The binder covers a mostly helical surface of Fffdb596-a682-419e-947d-cf7e28dbb15f, a protein from the fungal family Chaetomiaceae, where aromatic and aliphatic side chains lie among charged ones. The sequence shown may be a single domain of the protein.

Target sequence: MSRRNVLDFADQFVPFVPVAVQAHHLVNHLLQSGCDWGRLYGEALRGWFLANHGSDEERWFDAIISELKWRG

Starting antibody Fv: VH: QVKLVESGGGVVQPGRSLRLSCEASGFTISKYDIHWVRQAPGKGLEWVAVIPGNGDEKYYADSVKGRFTISRDNSKNTVFMQMDSLRAEDTAVYYCHRYEIDGGQLIPYWGQGTLVTVSS VL: DIQMTQSPSTLSASVGDRVTITCRASQSIGNTLAWYQQKAGKAPKLLIYKASYLASGVPSRFSGSGSETDFTLTISSLQPDDVATYYCQQSYSYTWTFGQGTKVEIK

Here is the predicted structure of the unmutated complex.
Amino acid sequence: MSRRNVLDFADQFVPFVPVAVQAHHLVNHLLQSGCDWGRLYGEALRGWFLANHGSDEERWFDAIISELKWRG
Amino acid sequence: QVKLVESGGGVVQPGRSLRLSCEASGFTISKYDIHWVRQAPGKGLEWVAVIPGNGDEKYYADSVKGRFTISRDNSKNTVFMQMDSLRAEDTAVYYCHRYEIDGGQLIPYWGQGTLVTVSS
Amino acid sequence: DIQMTQSPSTLSASVGDRVTITCRASQSIGNTLAWYQQKAGKAPKLLIYKASYLASGVPSRFSGSGSETDFTLTISSLQPDDVATYYCQQSYSYTWTFGQGTKVEIK
Repeated sequence: MSRRNVLDFADQFVPFVPVAVQAHHLVNHLLQSGCDWGRLYGEALRGWFLANHGSDEERWFDAIISELKWRG
Repeated sequence: QVKLVESGGGVVQPGRSLRLSCEASGFTISKYDIHWVRQAPGKGLEWVAVIPGNGDEKYYADSVKGRFTISRDNSKNTVFMQMDSLRAEDTAVYYCHRYEIDGGQLIPYWGQGTLVTVSS
Repeated sequence: DIQMTQSPSTLSASVGDRVTITCRASQSIGNTLAWYQQKAGKAPKLLIYKASYLASGVPSRFSGSGSETDFTLTISSLQPDDVATYYCQQSYSYTWTFGQGTKVEIK
């Protein structure tokens, strides 16, 4: 099963930078690069479900989801 | 204000087909994963299928693979489930269901269900 | 598919009793486990998600615990309003599965 995820926590998250700022920039970049909104949302949801409760990974995916929902 | 309304249930003979609809209001159906979950009378919940938001890949329970097909018509804001080669064990109330994450909380939405009875 | 096994199938207890329902997954699912309550003729109601998070509006007498393969739903003091069937559900894979259900009754 493919594990490729354009939002992979290990590849994207930078410690000590506000997660909301990072999510804003990544989502903006990916949408401008032509990534489909619905695909990003689905991948972020999957990441959120798989993340351990209270983890930085959970907060990361929550921030991505929030950013996508805000943009519409 | 988020609503899901199922329709298309009825009484059919084994081996026949039926098409269920799940019409969404208050959100754009193509943006979210939409699931079908069924419940036979007096029995437990059984997950049936999912169509991911804008994704091409659909998933089905083993019990319905090859017989059921989930699809979406974005112009009607509706998800369909085509049910072919129906069997008595497919008799159930069929719910469409979605969820969202809001402020770190999981928020589920369920339709009212539509009854499918497969009987001679 | 990931199989979810609930125990017991039926549980009878008195008002005020501590009630415990268990759910076992056929493989590790981390914490991707939800508990639903369903009353006759109604859609399921989410009680717990991610094994231990209480859903909005759910009374604090409900709690969840466990991880990986073994999970527990606890009602600290059973109330008449808690008569229902309870289901666990995994969301680890795209192919969800529910447990077979536990019917809770008042003696």

Every structure and outcome here reflects how a computational model sees the interface, and none is a lab measurement. Binder residues carry H: for the heavy chain or L: for the light chain, while target residues have no prefix. Numbering is sequential along each chain.

At the start, CDR-H3 lays hydrophobic side chains against Leu45, Trp48, Phe49 and Ile65, and pairs acidic ones with Lys69. The light chain meets the stretch from Arg46 to Glu58, and CDR-H1 rests on Trp37 and Tyr41. Each trial modifies the parent sequence, meaning the best design so far, and is compared with it.

On the matter of H:Y99G, predicted binding suffers. H:Tyr99 in CDR-H3 lies against Leu45 and Phe49, whereas the glycine cannot be placed with confidence. Removing the side chain probably uncovers this hydrophobic patch and may also loosen the loop.

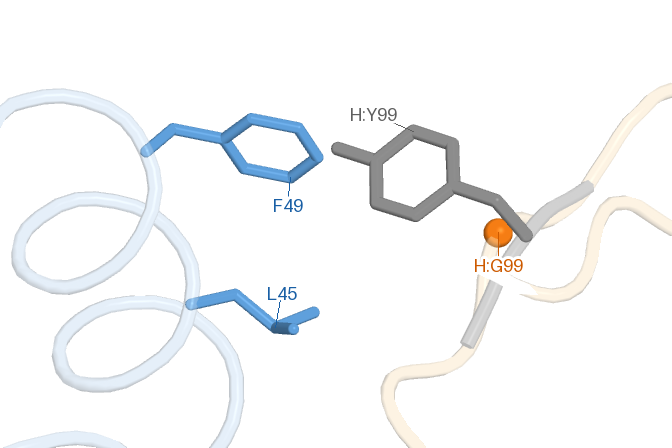
H:Y99G beside Leu45 and Phe49, with the old side chain in gray, the new residue in orange and target residues in blue. In every panel, a dashed line is a polar contact in that particular model; only those that persist from model to model count as bonds in the text.

A note on H:Y99R + L:Y94G: the pair weakens predicted affinity. H:Tyr99 gives up its place on Leu45 and Phe49, L:Tyr94 in CDR-L3 gives up its place on Arg46, and neither new residue has a reliable position. A charge on a nonpolar patch and the loss of a ring are both plausible costs, but this trial cannot separate them.

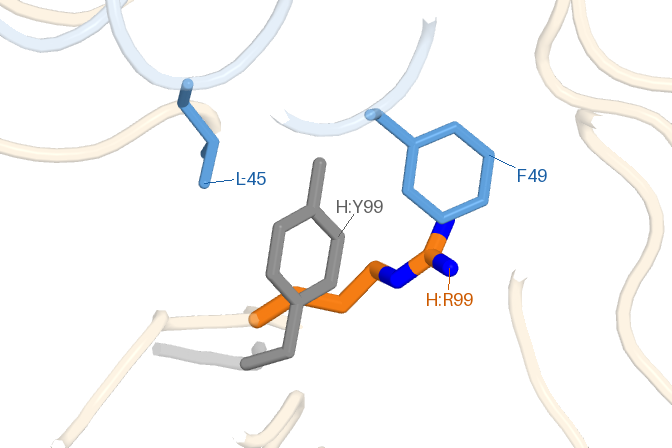
H:Y99R with target residues Leu45 and Phe49.

The computed binding verdict on H:Y99M + H:I101V + L:Y94I is steady, so the parent sequence stays. The methionine only grazes Tyr41, Leu45 and Phe49, and L:Ile94 hardly reaches Arg46. In CDR-H3, H:Val101 keeps the isoleucine's contacts with Leu45, Trp48 and Ile65 and its backbone hydrogen bond to Lys69, adding another to Tyr41. Elsewhere, H:Tyr32 picks up Trp37 and H:Leu106 picks up Trp48. These gains may offset the lost tyrosine packing.

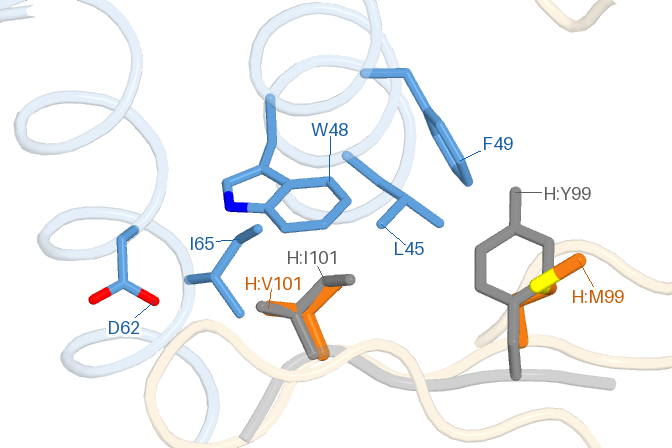
H:I101V and H:Y99M among Leu45, Trp48, Phe49, Asp62 and Ile65.

Introducing H:Y99L + H:E100W + L:Y53N is expected to lower binding. Besides the H:Tyr99 ring, this removes the salt bridge from H:Glu100 in CDR-H3 to Lys69, and the CDR-L2 tyrosine that leans on His53 and hydrogen bonds to it. The model is unsure where the new residues sit, so the cost cannot be assigned to any one.

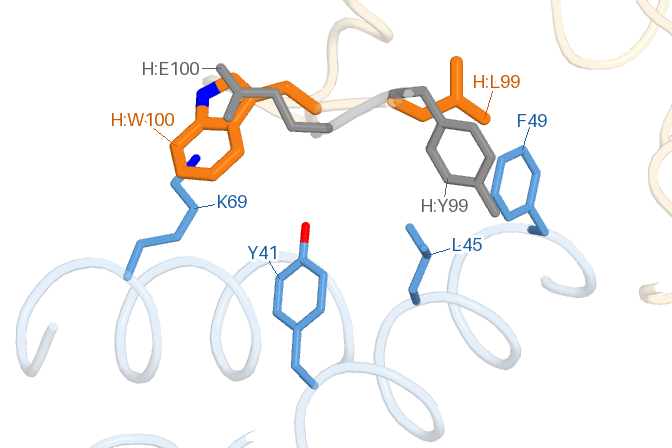
H:Y99L and H:E100W near Tyr41, Leu45, Phe49 and Lys69.

With L:S91G in place, the binder roughly matches the parent sequence in the prediction, and the replacement is not kept. L:Ser91 in CDR-L3 touches Phe49, while the glycine's position is uncertain. The small, polar serine apparently contributes little against that ring.

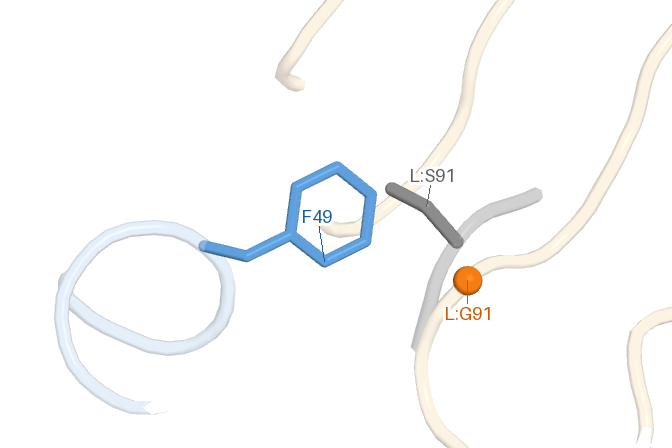
L:S91G next to Phe49.

For modelled binding, H:G104N + L:G30R is beneficial, and this design becomes the parent sequence. H:Gly104 in CDR-H3 offers only a backbone hydrogen bond to Asp62. Asparagine keeps it and also nestles against Trp48 and Glu58, hydrogen bonding to both, as suits an amide that can both donate and accept. In CDR-L1, where the glycine has no lasting contact, L:Arg30 lies along Leu50 and bonds to its backbone. L:Tyr53 also gains contact with Glu58, while L:Ser91 eases off Phe49. Either replacement, or both, could account for the gain.

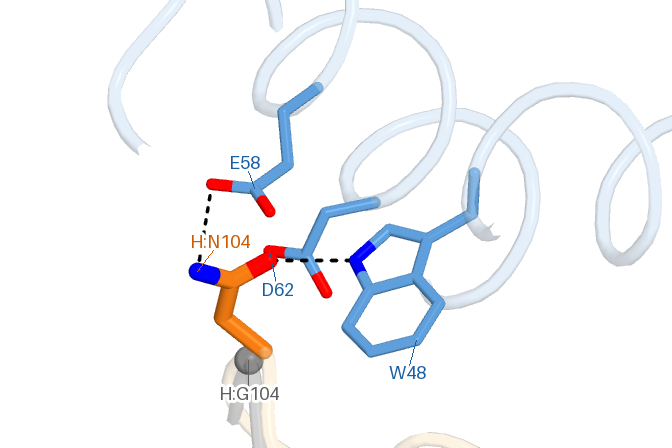
H:G104N with Trp48, Glu58 and Asp62.

As for H:I101T + L:T32N + L:S91D, predicted binding suffers badly. In the parent sequence, H:Ile101 sits among Leu45, Trp48 and Ile65, L:Thr32 in CDR-L1 meets Phe49, and L:Ser91 skims Arg46 and Phe49. None of the new residues settles into a dependable position. Each makes a site facing hydrophobic surface more polar, and the cost of stripping water from such groups is a likely reason for the drop.

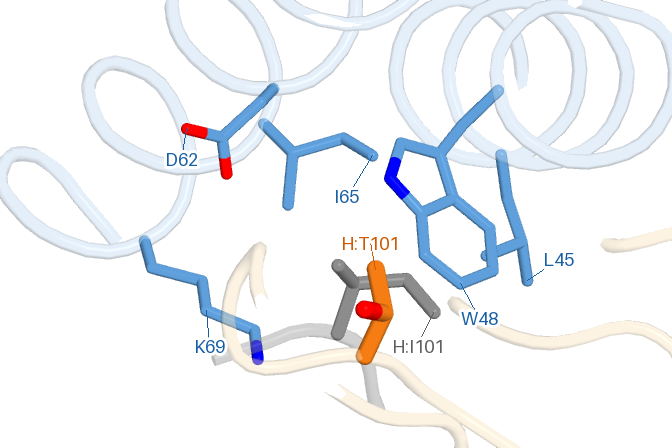
H:I101T among Leu45, Trp48, Asp62, Ile65 and Lys69.

A note on H:N54D + H:N104G + L:R30Q: the set weakens computed affinity. Back as glycine, H:104 loses its hydrogen bonds and only brushes Trp48 and Asp62, while L:Gln30 lacks the arginine's hold on Leu50. In CDR-H2, H:Asn54 makes faint contact with Asp36, Gly38 and Arg39. The aspartate sits more closely against Asp36 and Arg39, bringing its negative charge near that of Asp36. The lost bonds offer a simple explanation, though the aspartate's effect is unresolved.

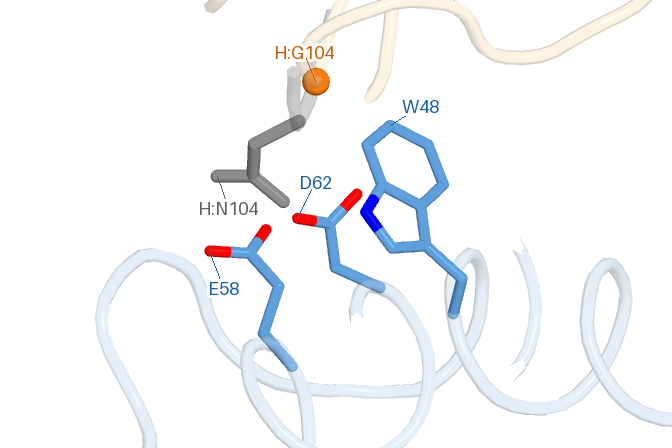
H:N104G with Trp48, Glu58 and Asp62.

The predicted binding verdict on L:S91L is improved, and the leucine joins the parent sequence. Where serine scarcely reaches Arg46 and Phe49, leucine presses against the Phe49 ring. Since glycine here changes little, the benefit probably comes from adding nonpolar surface. The interface also shifts: H:Glu100 closes on Lys69 and H:Asn104 on Asp62, while H:Tyr99 leaves Leu45 and L:Tyr53 leaves Glu58.

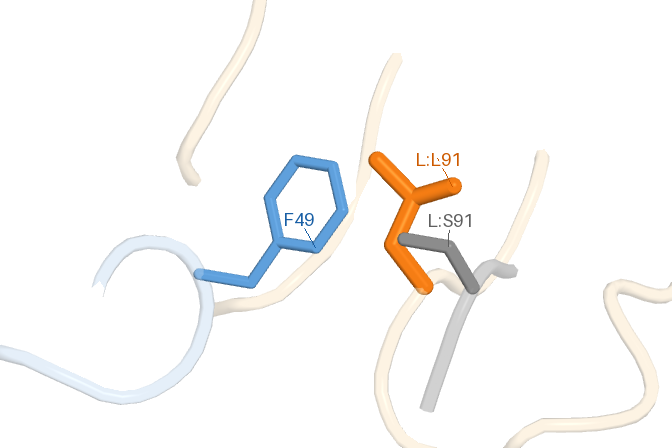
L:S91L next to Phe49.

Introducing H:K31Y + H:E100Q is expected to lower binding. H:Lys31 in CDR-H1 rests on Trp37 and hydrogen bonds to the Gly72 backbone, whereas tyrosine touches both residues without making that bond. Neutral H:Gln100 cannot keep the salt bridge to Lys69 and only grazes it and Tyr41. Both replacements give up a polar interaction, and either loss may matter.

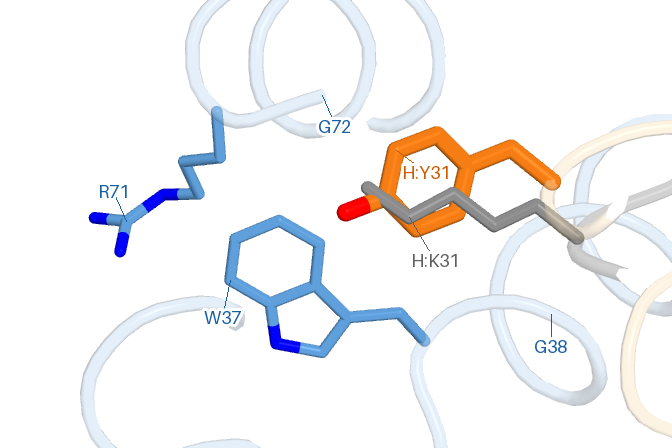
H:K31Y near Trp37, Gly38, Arg71 and Gly72.

With H:D102E + L:T32W in place, the modelled binder falls far short of the parent sequence. H:Asp102 in CDR-H3 forms a salt bridge with Lys69, L:Thr32 now lies against Leu50, and neither successor can be located reliably. Glutamate keeps the charge but extends its reach, and tryptophan is much bulkier than threonine. Crowding is a reasonable guess, though no contacts confirm it.

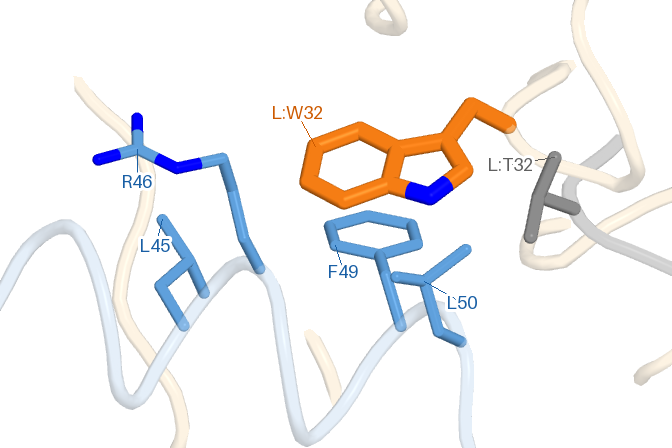
L:T32W beside Leu45, Arg46, Phe49 and Leu50.

For predicted binding, H:G103H + L:K50L is very harmful. L:Lys50 in CDR-L2 bonds to the backbones of Trp48 and Ala51, pairs with Glu58, and lies against Trp48, Phe49 and His53. Leucine has no amino group to supply the polar part of that network. H:Gly103 hardly contacts Asp62, but histidine there could strain CDR-H3. Both new residues are poorly defined in the model, and the lysine's loss is a likely but unproven cause.

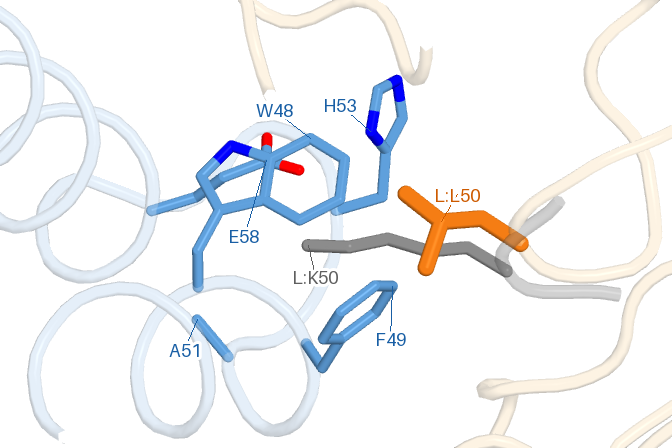
L:K50L among Trp48, Phe49, Ala51, His53 and Glu58.

On the matter of H:K31M + L:Y49F, computed binding suffers. Methionine stays on Trp37 but cannot donate the lysine's hydrogen bond to Gly72. In the framework, L:Phe49 keeps the tyrosine's contact with Trp48 and adds His53. Farther away, H:Tyr32 leaves Trp37, H:Ile101 leaves Ile65 and H:Asp102 loses its salt bridge to Lys69, suggesting a wider shift in the fit.

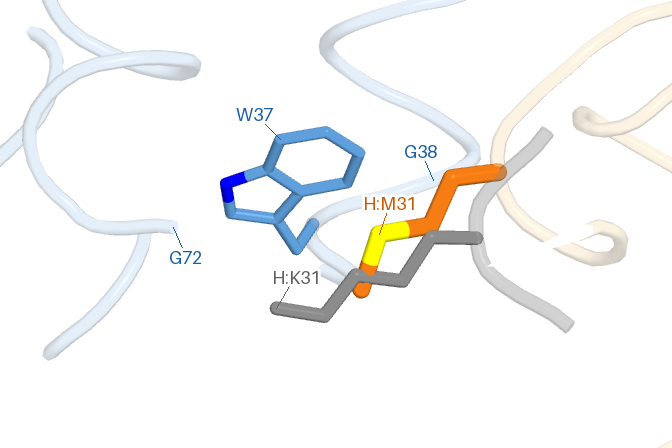
H:K31M near Trp37, Gly38 and Gly72.

A note on H:N104G alone: it weakens predicted affinity. The hydrogen bonds to Trp48, Glu58 and Asp62 disappear, leaving only glancing contact with Trp48 and Asp62. Because L:Arg30 remains, this trial shows that the asparagine contributes in its own right.

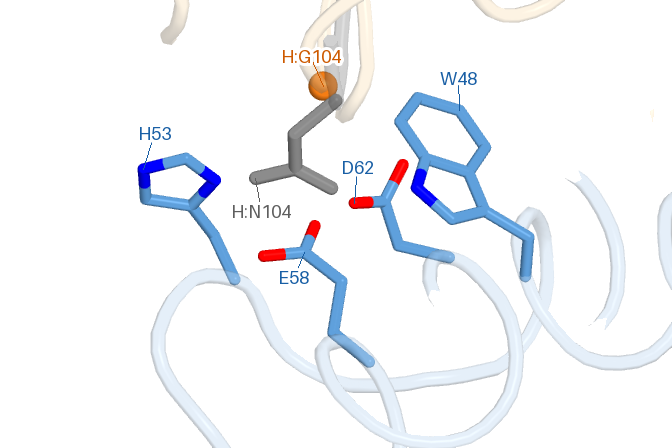
H:N104G with Trp48, His53, Glu58 and Asp62.

The modelled binding verdict on H:D102N + H:N104S + H:L106I, all in CDR-H3, is much worsened. H:Asn102 lacks the charge for the Lys69 salt bridge. H:Ser104 seems too short for the asparagine's hydrogen bonds and merely skims Trp48, His53 and Glu58. H:Ile106 preserves the leucine's contacts with Trp48 and Phe49, while H:Tyr32 slips off Trp37. The polar losses look the likeliest cause.

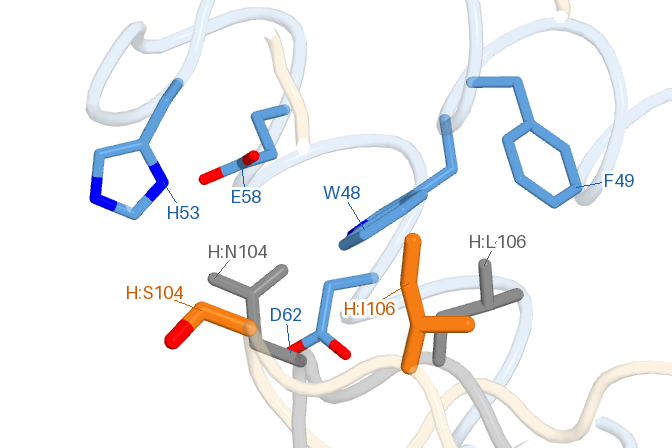
H:N104S and H:L106I among Trp48, Phe49, His53, Glu58 and Asp62.

Introducing H:K31R + H:N54D + L:Y53R is expected to raise binding, and all three replacements are kept. H:Arg31 retains the lysine's contact with Trp37 and its bond to Gly72. L:Arg53 lies against His53, as the tyrosine does, and adds a hydrogen bond to it. H:Asp54 gains contact with Arg39 but trades the asparagine's hydrogen bond to Asp36 for a close approach of like charges, and L:Arg30 loses its packing against Leu50. These mixed changes do not clearly explain the gain, and no single replacement can take the credit.

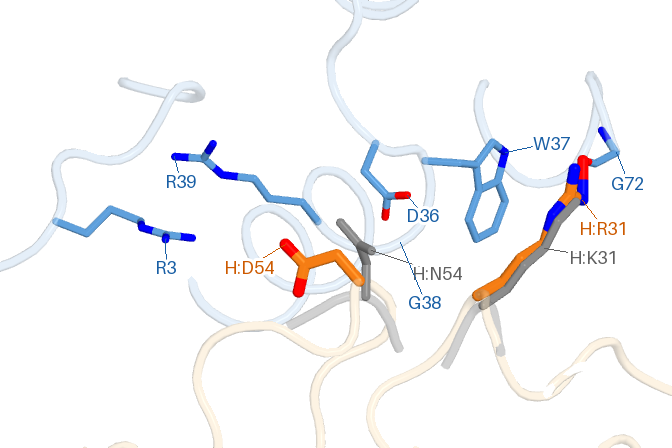
H:K31R and H:N54D near Arg3, Asp36, Trp37, Arg39 and Gly72.

This last design is the best overall, carrying H:K31R + H:N54D + H:G104N + L:G30R + L:Y53R + L:S91L. It is predicted to bind far better than the start, with moderate confidence in the modelled interface.

Final sequence: VH: QVKLVESGGGVVQPGRSLRLSCEASGFTISRYDIHWVRQAPGKGLEWVAVIPGDGDEKYYADSVKGRFTISRDNSKNTVFMQMDSLRAEDTAVYYCHRYEIDGNQLIPYWGQGTLVTVSS VL: DIQMTQSPSTLSASVGDRVTITCRASQSIRNTLAWYQQKAGKAPKLLIYKASRLASGVPSRFSGSGSETDFTLTISSLQPDDVATYYCQQLYSYTWTFGQGTKVEIK

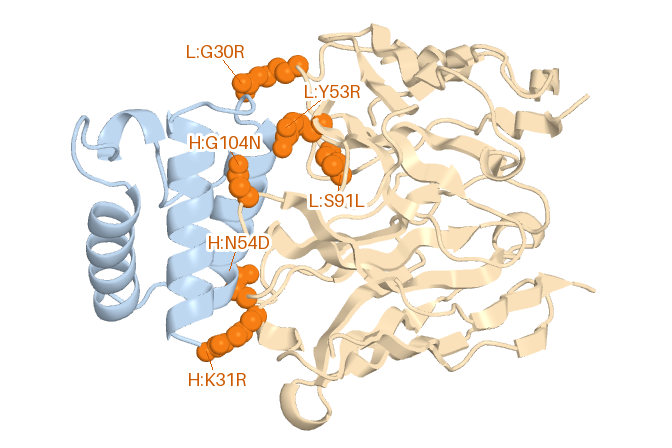
The final complex, with the target in pale blue, the binder in pale orange and side chains that differ from the start as orange spheres.

The predictions favor nonpolar cover for Leu45, Trp48, Phe49 and Ile65, supplied by H:Tyr99, H:Ile101, H:Leu106 and L:Leu91. Methionine at H:99 and valine at H:101 are tolerated in one combination. Around this core, they favor the H:Asn104 amide between Trp48 and Glu58, L:Lys50 paired with Glu58, and the acids H:Glu100 and H:Asp102 facing Lys69. Long, basic hydrogen bond donors appear to suit H:31, by Gly72, and L:53, by His53. The evidence is clearest for H:Tyr99, H:Asn104 and L:Leu91, each tested alone, while H:Asp54 appears in both a loss and a gain.

The predictions argue against glycine at H:99 or H:104. With less certainty, because the replacements come in groups, they also disfavor polar residues at H:101 and L:91, a bulky ring at L:32, neutralizing the partners of Lys69, and removing the basic side chain at H:31 or L:50.